Nanobody mutations at the interface with a bacterial DUF5615 protein

The target is a bacterial protein containing a DUF5615 domain. Its binding site spans a helical surface and a neighboring stretch of beta strands, with both hydrophobic and charged residues.

Target sequence: MKLLLDQGLPRSAATLLSEAGIDTVHVAEIGLSAADDRDILQRARDDERVVVTLDADFHALLALSAATSPSVIRIRIERLRAQALTNLLLTVLDEFSEDLEQGVVVTVEPSRVRMRRLPLVKEG

Starting nanobody sequence: EVQLVESGGRLVRTGGSLRLSCAASGYTDGHYPDGWFRQAPGKEREVVAAIYTRLGTTWYADSVKGRFTISRDNAKNTVYLQMNSLKPEDTAVYYCARIVIARPSSGEYRLKTYWGQGTQVTVSS

The predicted pose of the binder on its target:
């Protein structure tokens, strides 16, 4: 399981996750700090990484292209510091790692998690 | 519902060892992340150690790395925290927690953290 952390997430969380045994890079570490979401998705697909983001736009891009990868984890919890984000992601990976390898979008809120399988259905 | 009961907290001397137990009951079948947290007087609750059984990894706060070990006995549905080389700064109420992700409907999961009542650990000089 490998992760790509989008801009807006703490850069130091990539280090903490890597120390916990989860191969994680931040977009800033690979020259994608100002990259378009499409480029981030393509790089994650090429590198076989799950994208972690605060942003809703990845869902829309995956739906428009009927993509089957990469999986995306969207965090809808505000002001997470690196340690809390790390523990949250380890919790999500512990439950959904098999699904994340098959192509899903996971949305994480303070008290619930939603999962939808790729490809996303445009019409409904 | 999940019920968690901690035990094993007591007074110990600096340099001593102590083993905490957390027995879980109720909705406990499967592999859930379990953790130990602690709260010293006047401080916020902090995560000390966590076990992610499906990933096969454990996590430790820097302040306890090398001294504390979290483990789980799935047959007994019990989580342990082995605490070695105890220091006065380890004095706190220790809580176990279990994060349960349950699926009440297709594609939607409820994330619920269950907490034990806490067990007091006091480390004297």
């Amino acid at each position: 399981m490998k992760l790509l952390l989008d801009q807006g997430l703490p850069r130091s969380a990539a280090t903490l996750l890597s120390e916990a045994g989860i191969d994680t890079v931040h977009v800033a570490e690979i020259g994608l700090s100002a990259a378009d979401d499409r480029d981030i998705l393509q790089r994650a697909r090429d590198d076989e990484r799950v994208v972690v983001t605060l942003d809703a736009d990845f869902h829309a891009l995956l739906a428009l292209s009927a993509a089957t990868s990469p999986s995306v984890i969207r965090i809808r919890i505000e002001r997470l510091r690196a340690q809390a984000l790390t523990n949250l992601l380890l919790t999500v990976l512990d439950e959904f790692s098999e699904d994340l390898e098959q192509g899903v979008v996971v949305t994480v809120e303070p008290s619930r998690v939603r999962m939808r399988r790729l490809p996303l259905v445009k019409e409904g | 519902e999940v019920q968690l009961v901690e035990s094993g907290g007591r007074l110990v001397r600096t340099g001593g060892s102590l083993r905490l137990s957390c027995a879980a009951s109720g909705y406990t079948d499967g592999h859930y992340p379990d953790g130990w947290f602690r709260q010293a007087p006047g401080k916020e609750r902090e995560v000390v150690a966590a076990i992610y059984t499906r990933l096969g990894t454990t996590w430790y706060a820097d302040s306890v790395k090398g001294r504390f070990t979290i483990s789980r006995d799935n047959a007994k549905n019990t989580v342990y925290l082995q605490m070695n080389s105890l220091k006065p700064e380890d004095t706190a109420v220790y809580y176990c927690a279990r994060i349960v992700i349950a699926r009440p409907s297709s594609g939607e999961y409820r994330l619920k953290t269950y907490w034990g009542q806490g067990t007091q650990v006091t480390v004297s000089s």

All structures and outcomes here are computed predictions, and none is measured. Residues are numbered sequentially along each chain, without an antibody numbering scheme, and belong to the binder unless marked as the target's. Each design is made from the running best, which begins as the starting nanobody.

The first design carries T57->L in CDR2, and predicted binding improves. T57 makes a hydrogen bond to the backbone of target A20. Leucine gives this up and rests against target I22, while R54 gains a hydrogen bond to the backbone of target E95. A nonpolar side chain seems to suit this edge of the site better than a hydroxyl. T57->L is carried forward.

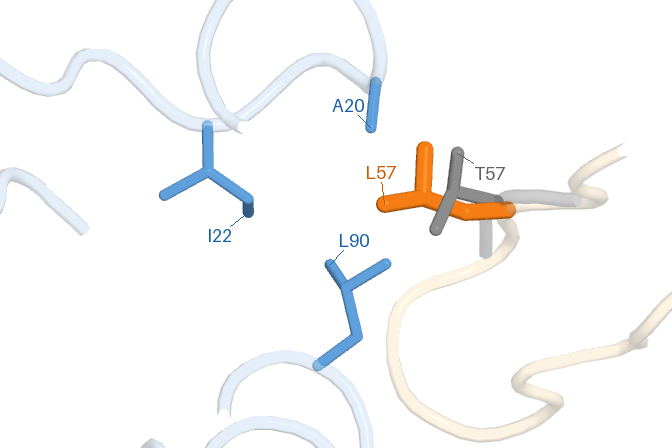
T57->L beside target A20, I22 and L90, with the old side chain in gray, the new one in orange and target residues in blue. These views use one predicted model apiece and draw its polar contacts as dashes; the text goes by what most predictions agree on, which may be fewer bonds.

After L55->H in CDR2 and Y109->H in CDR3, modelled binding is far worse than that of the running best. L55 lies against target L90, L93 and D94. Y109 lies against target F96 and V113 and pairs its backbone with that of the valine. The variant cannot be placed reliably, so its contacts are unknown. Polar histidine is probably a poor match for these largely hydrophobic patches, but either mutation could be responsible, and neither is kept.

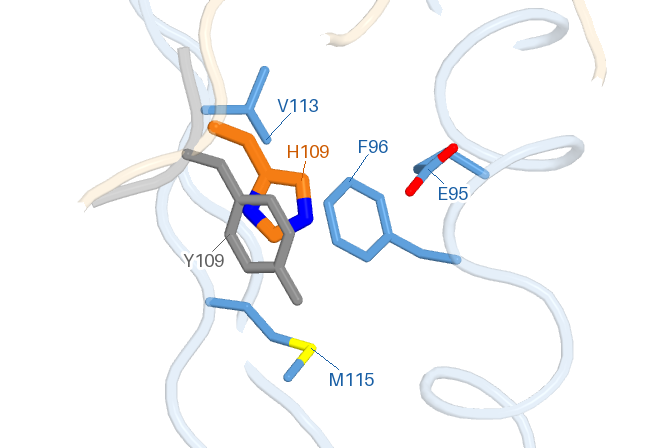
Y109->H with target E95, F96, V113 and M115.

Next come R103->V and E108->K, both in CDR3, and the prediction is reduced binding. Position 103 only grazes the target, at M115 before and at E95 after. E108 sits against target R112 and R114 and forms a salt bridge with the former, whereas lysine puts a positive charge beside that arginine. Repulsion is the likelier cause, although the pair does not isolate it. Both mutations are dropped.

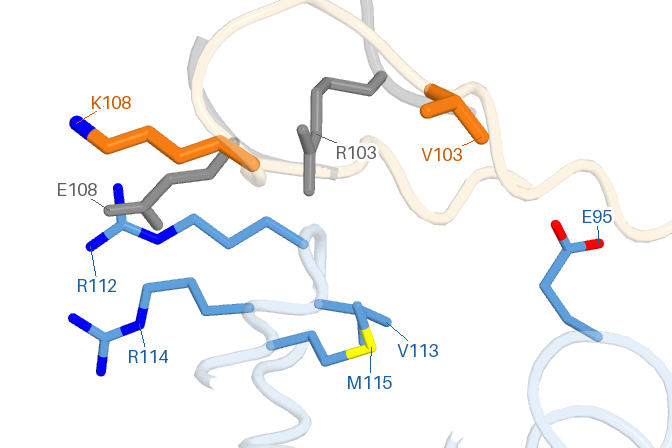
E108->K and R103->V with target E95, R112, V113, R114 and M115.

In the design with R110->Y and L111->T in CDR3, binding is expected to be weaker than in the running best. Either residue at 110 merely brushes target S111 and R112. T111 keeps the backbone hydrogen bond with target S111 but loses the leucine's packing against target S111 and V113. A small polar residue may fit poorly here, though the tyrosine could also contribute. The running best is unchanged.

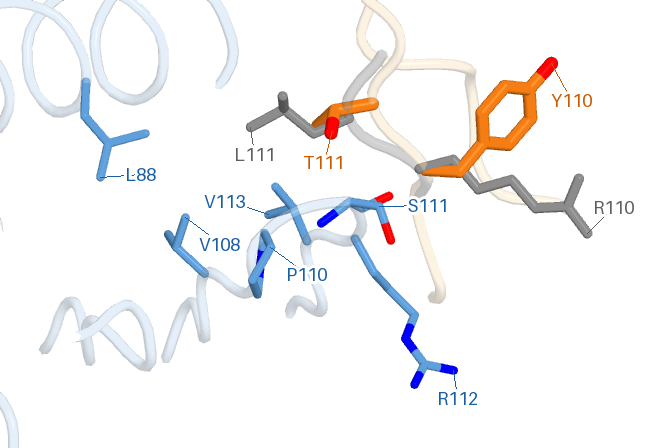
L111->T and R110->Y with target L88, V108 and P110 through V113.

With L55->Y and W59->Y in CDR2, predicted binding worsens sharply. Y59 contacts target Q83 as the tryptophan does, but Y55 loses target L90 and L93 and only leans on target D94. The backbone hydrogen bonds from positions 53, 54 and 55 to that aspartate all disappear. New hydrogen bonds from Y52 and a salt bridge from R54 to target D94 evidently do not compensate. The bulkier ring at 55 may unseat the loop, and the pair is discarded.

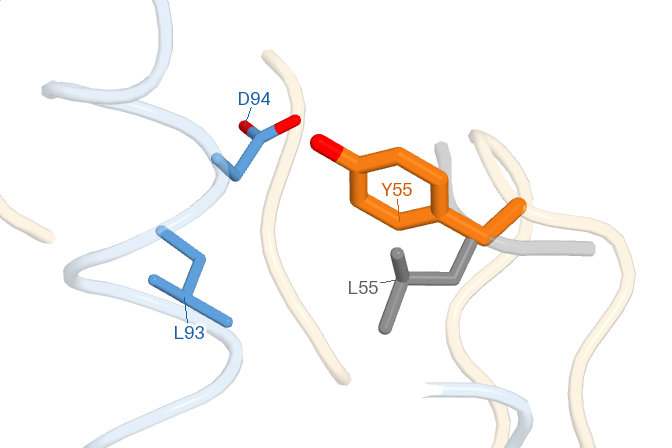
L55->Y with target L93 and D94, the old binder overlaid on the new pose.

Computed binding after L111->M is on par with that of the running best. Methionine retains the backbone hydrogen bond with target S111 and, like threonine, loses the packing against target S111 and V113. Losing that packing is therefore not enough to explain the earlier decline, which may reflect threonine's polarity or shape, or the accompanying R110->Y. L111 stays.

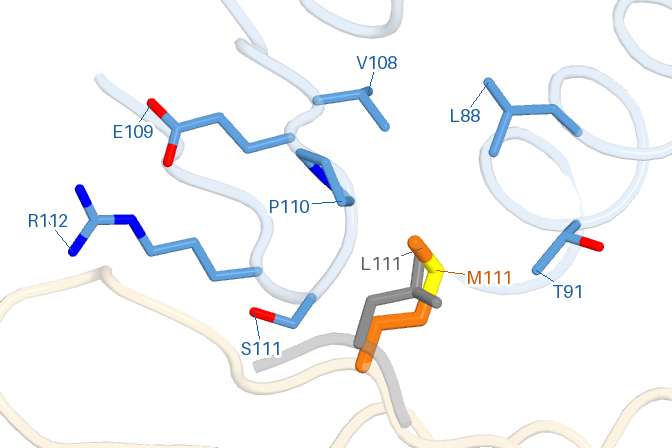
L111->M with target L88, T91 and V108 through R112.

For L57->I, the prediction is essentially no change in binding. Both isomers touch target I22, which suggests that this spot accepts an aliphatic side chain without much regard to where it branches. The running best keeps leucine.

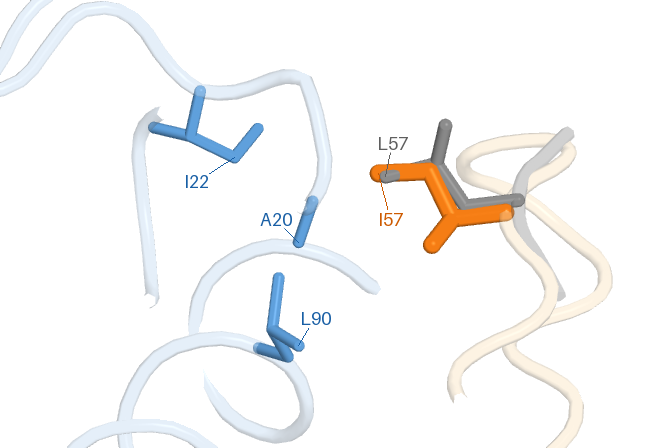
L57->I with target A20, I22 and L90.

In the design with Y52->R and T53->G in CDR2, the modelled association is much weaker than in the running best. Y52 hydrogen bonds to target N87 and spreads over target L90, T91 and D94, while the T53 backbone bonds to target D94. No dependable pose emerges for the variant. Arginine may be unable to replace the ring against the helix, and glycine may loosen the loop, but these effects cannot be separated. Neither mutation is retained.

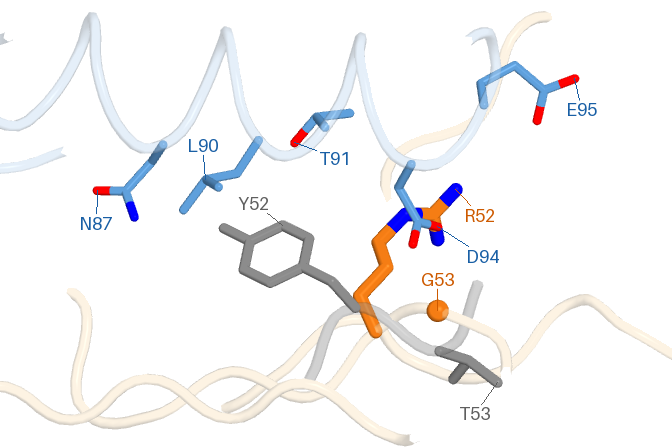
Y52->R and T53->G with target N87, L90, T91, D94 and E95, the variant overlaid on the earlier design's pose.

The next design combines Y52->S with E108->L, and predicted binding falls steeply. Serine hydrogen bonds to target D94 but lacks the ring's broad contact with the helix, and T53 and R54 lose their backbone bonds to that aspartate. L108 still touches target R114 but cannot form the salt bridge with target R112. Contacts appear elsewhere, including a salt bridge from E44 to target R81, apparently without making up the difference. Both mutations plausibly hurt, and both are dropped.

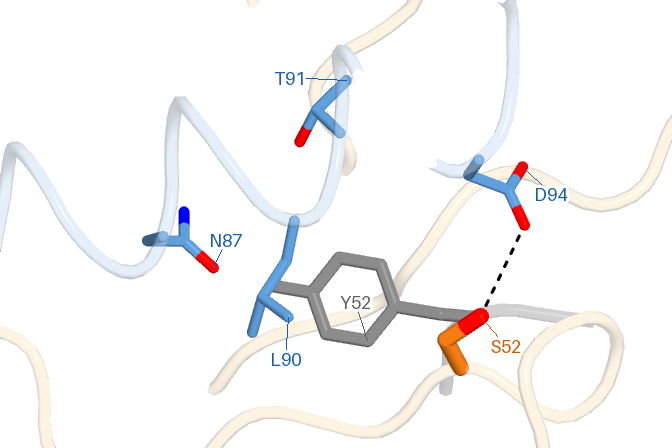
Y52->S with target N87, L90, T91 and D94.

After P33->N in CDR1 and R54->G in CDR2, computed binding is better than that of the running best. Proline only rests against target D94, while asparagine also hydrogen bonds to it. G54 keeps the backbone bond to target D94 but gives up the arginine's other contacts, including a salt bridge with target E95, and T53 loses its backbone bond. Meanwhile H31 settles against target D94 and E95 and hydrogen bonds to the aspartate. Closer engagement of CDR1 may explain the gain, though neither mutation can be credited alone. Both are carried forward.

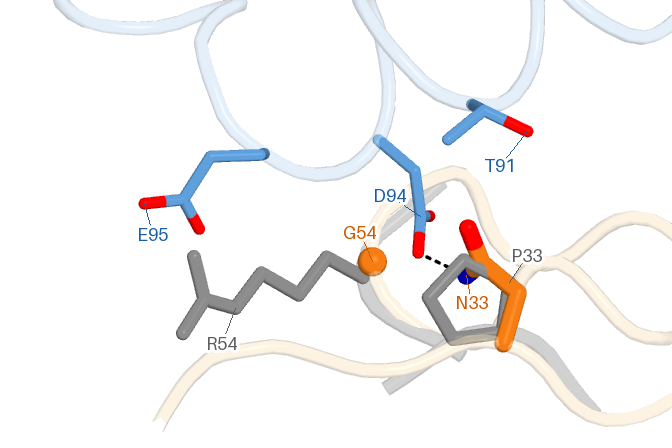
R54->G and P33->N with target T91, D94 and E95.

For P104->I in CDR3, the prediction is enhanced binding. Neither residue makes a lasting contact with the target, and the only other change is that E108 stops packing against target R112. The contacts do not explain this result. P104->I joins the running best.

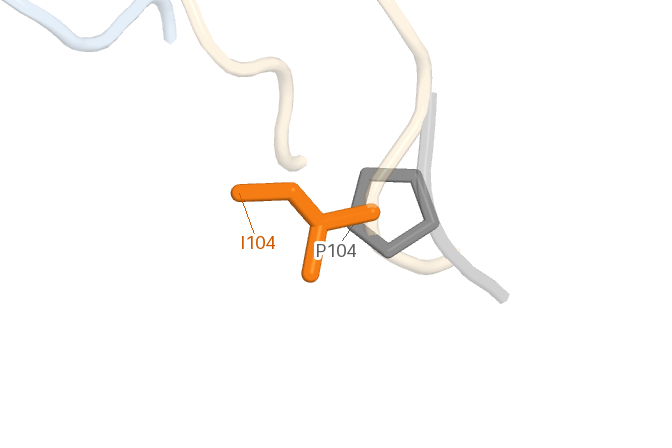
P104->I, with no target residue near enough to be drawn.

In the E108->D design, binding is expected to be about as strong as in the running best. Glutamate forms salt bridges with target R112 and R114, while the shorter aspartate keeps only the one with target R112. Taken with the lysine and leucine designs, this suggests that negative charge matters more here than reach. E108 stays.

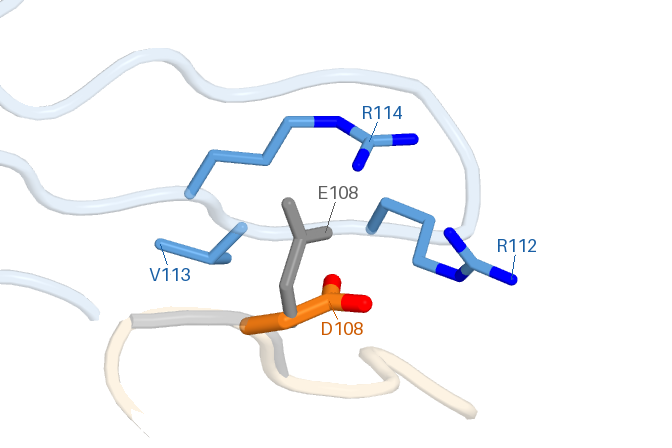
E108->D with target R112, V113 and R114.

With L55->S and W59->H, predicted binding worsens greatly. Serine adds a hydrogen bond to target D94 but no longer covers target L90 and L93. W59 lies along target Q83, N87 and L90, whereas histidine hydrogen bonds to target Q83 and touches target T86 and L90. N33 also loses its hold on target D94, and Y52 its bond to the backbone of target N87. Trading hydrophobic bulk for hydrogen bonds seems costly on this helix, and the pair is set aside.

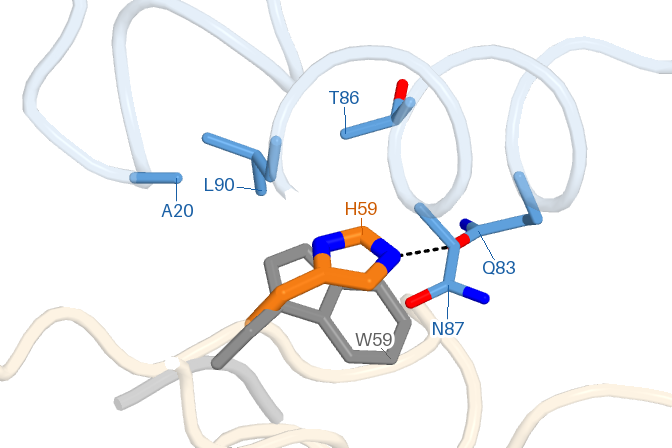
W59->H with target A20, Q83, T86, N87 and L90.

Modelled binding after L57->I, now made in the updated background, is level with that of the running best. Leucine here contacts target L90, and isoleucine contacts target I22 instead. One hydrophobic contact appears to be worth about as much as the other, and L57 remains.

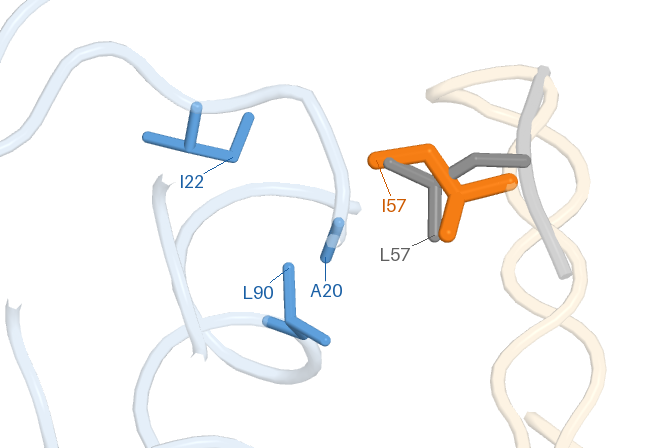
L57->I in the updated background, with target A20, I22 and L90.

For Y32->K in CDR1 together with Y109->L, the prediction is greatly reduced binding. Y32 has no stable contact with the target, and lysine only skims target D94. L109 preserves the tyrosine's contacts with target F96 and V113, including the backbone bond. Elsewhere, I99 gains contact with target T91, but V47 loses target N87 and Y52 loses its bond to that residue's backbone. The local contacts do not account for so large a drop, which might involve a shift of the whole binder. Neither mutation is kept.

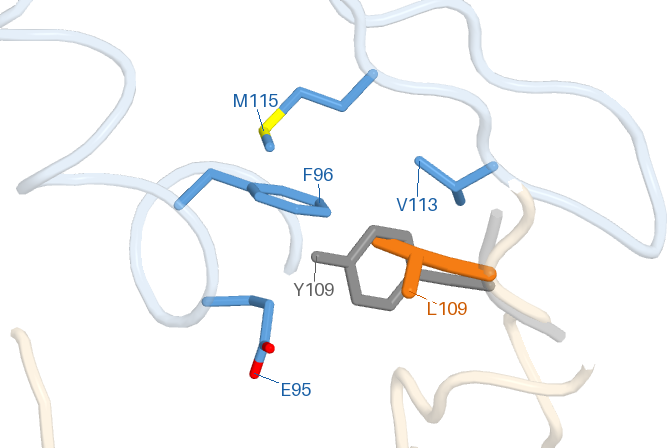
Y109->L with target E95, F96, V113 and M115.

The best design overall carries P33->N, R54->G, T57->L and P104->I. It is predicted to bind far better than the starting nanobody, and its interface is modelled with confidence.

Final sequence: EVQLVESGGRLVRTGGSLRLSCAASGYTDGHYNDGWFRQAPGKEREVVAAIYTGLGLTWYADSVKGRFTISRDNAKNTVYLQMNSLKPEDTAVYYCARIVIARISSGEYRLKTYWGQGTQVTVSS

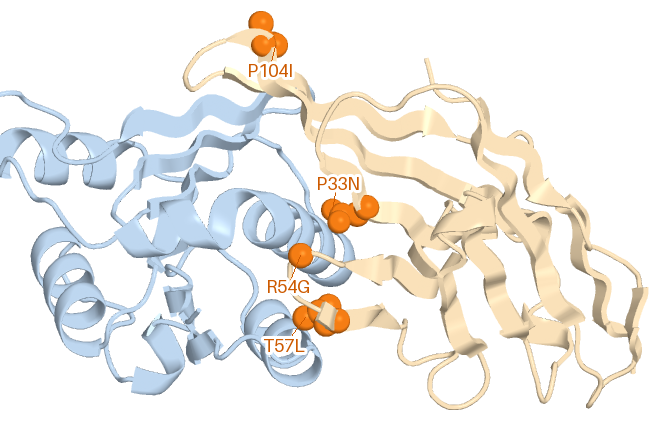
The whole final complex, with the target in pale blue, the binder in pale orange and the side chains that differ from the start as orange spheres.

On the target's helical face, the predictions favor hydrophobic cover around target L90: aromatic Y52 and W59, leucine at 55, and leucine or isoleucine at 57. They also favor hydrogen bonds converging on target D94, from the side chains of H31 and N33 and the backbones of G54 and L55. Along the strand, G107, Y109 and L111 pair their backbones with target M115, V113 and S111, while I101 and Y109 cover target F96. Position 111 accepts leucine or methionine, and position 108 does best with an acidic residue facing target R112. Isoleucine is preferred to proline at 104, for no evident reason at the interface.

The predictions argue against polar residues or tyrosine at 55, removing the ring at 52, replacing W59 or Y109, and making 108 positive or nonpolar. Each of these cautions comes from paired mutations, so the share belonging to any one position is uncertain.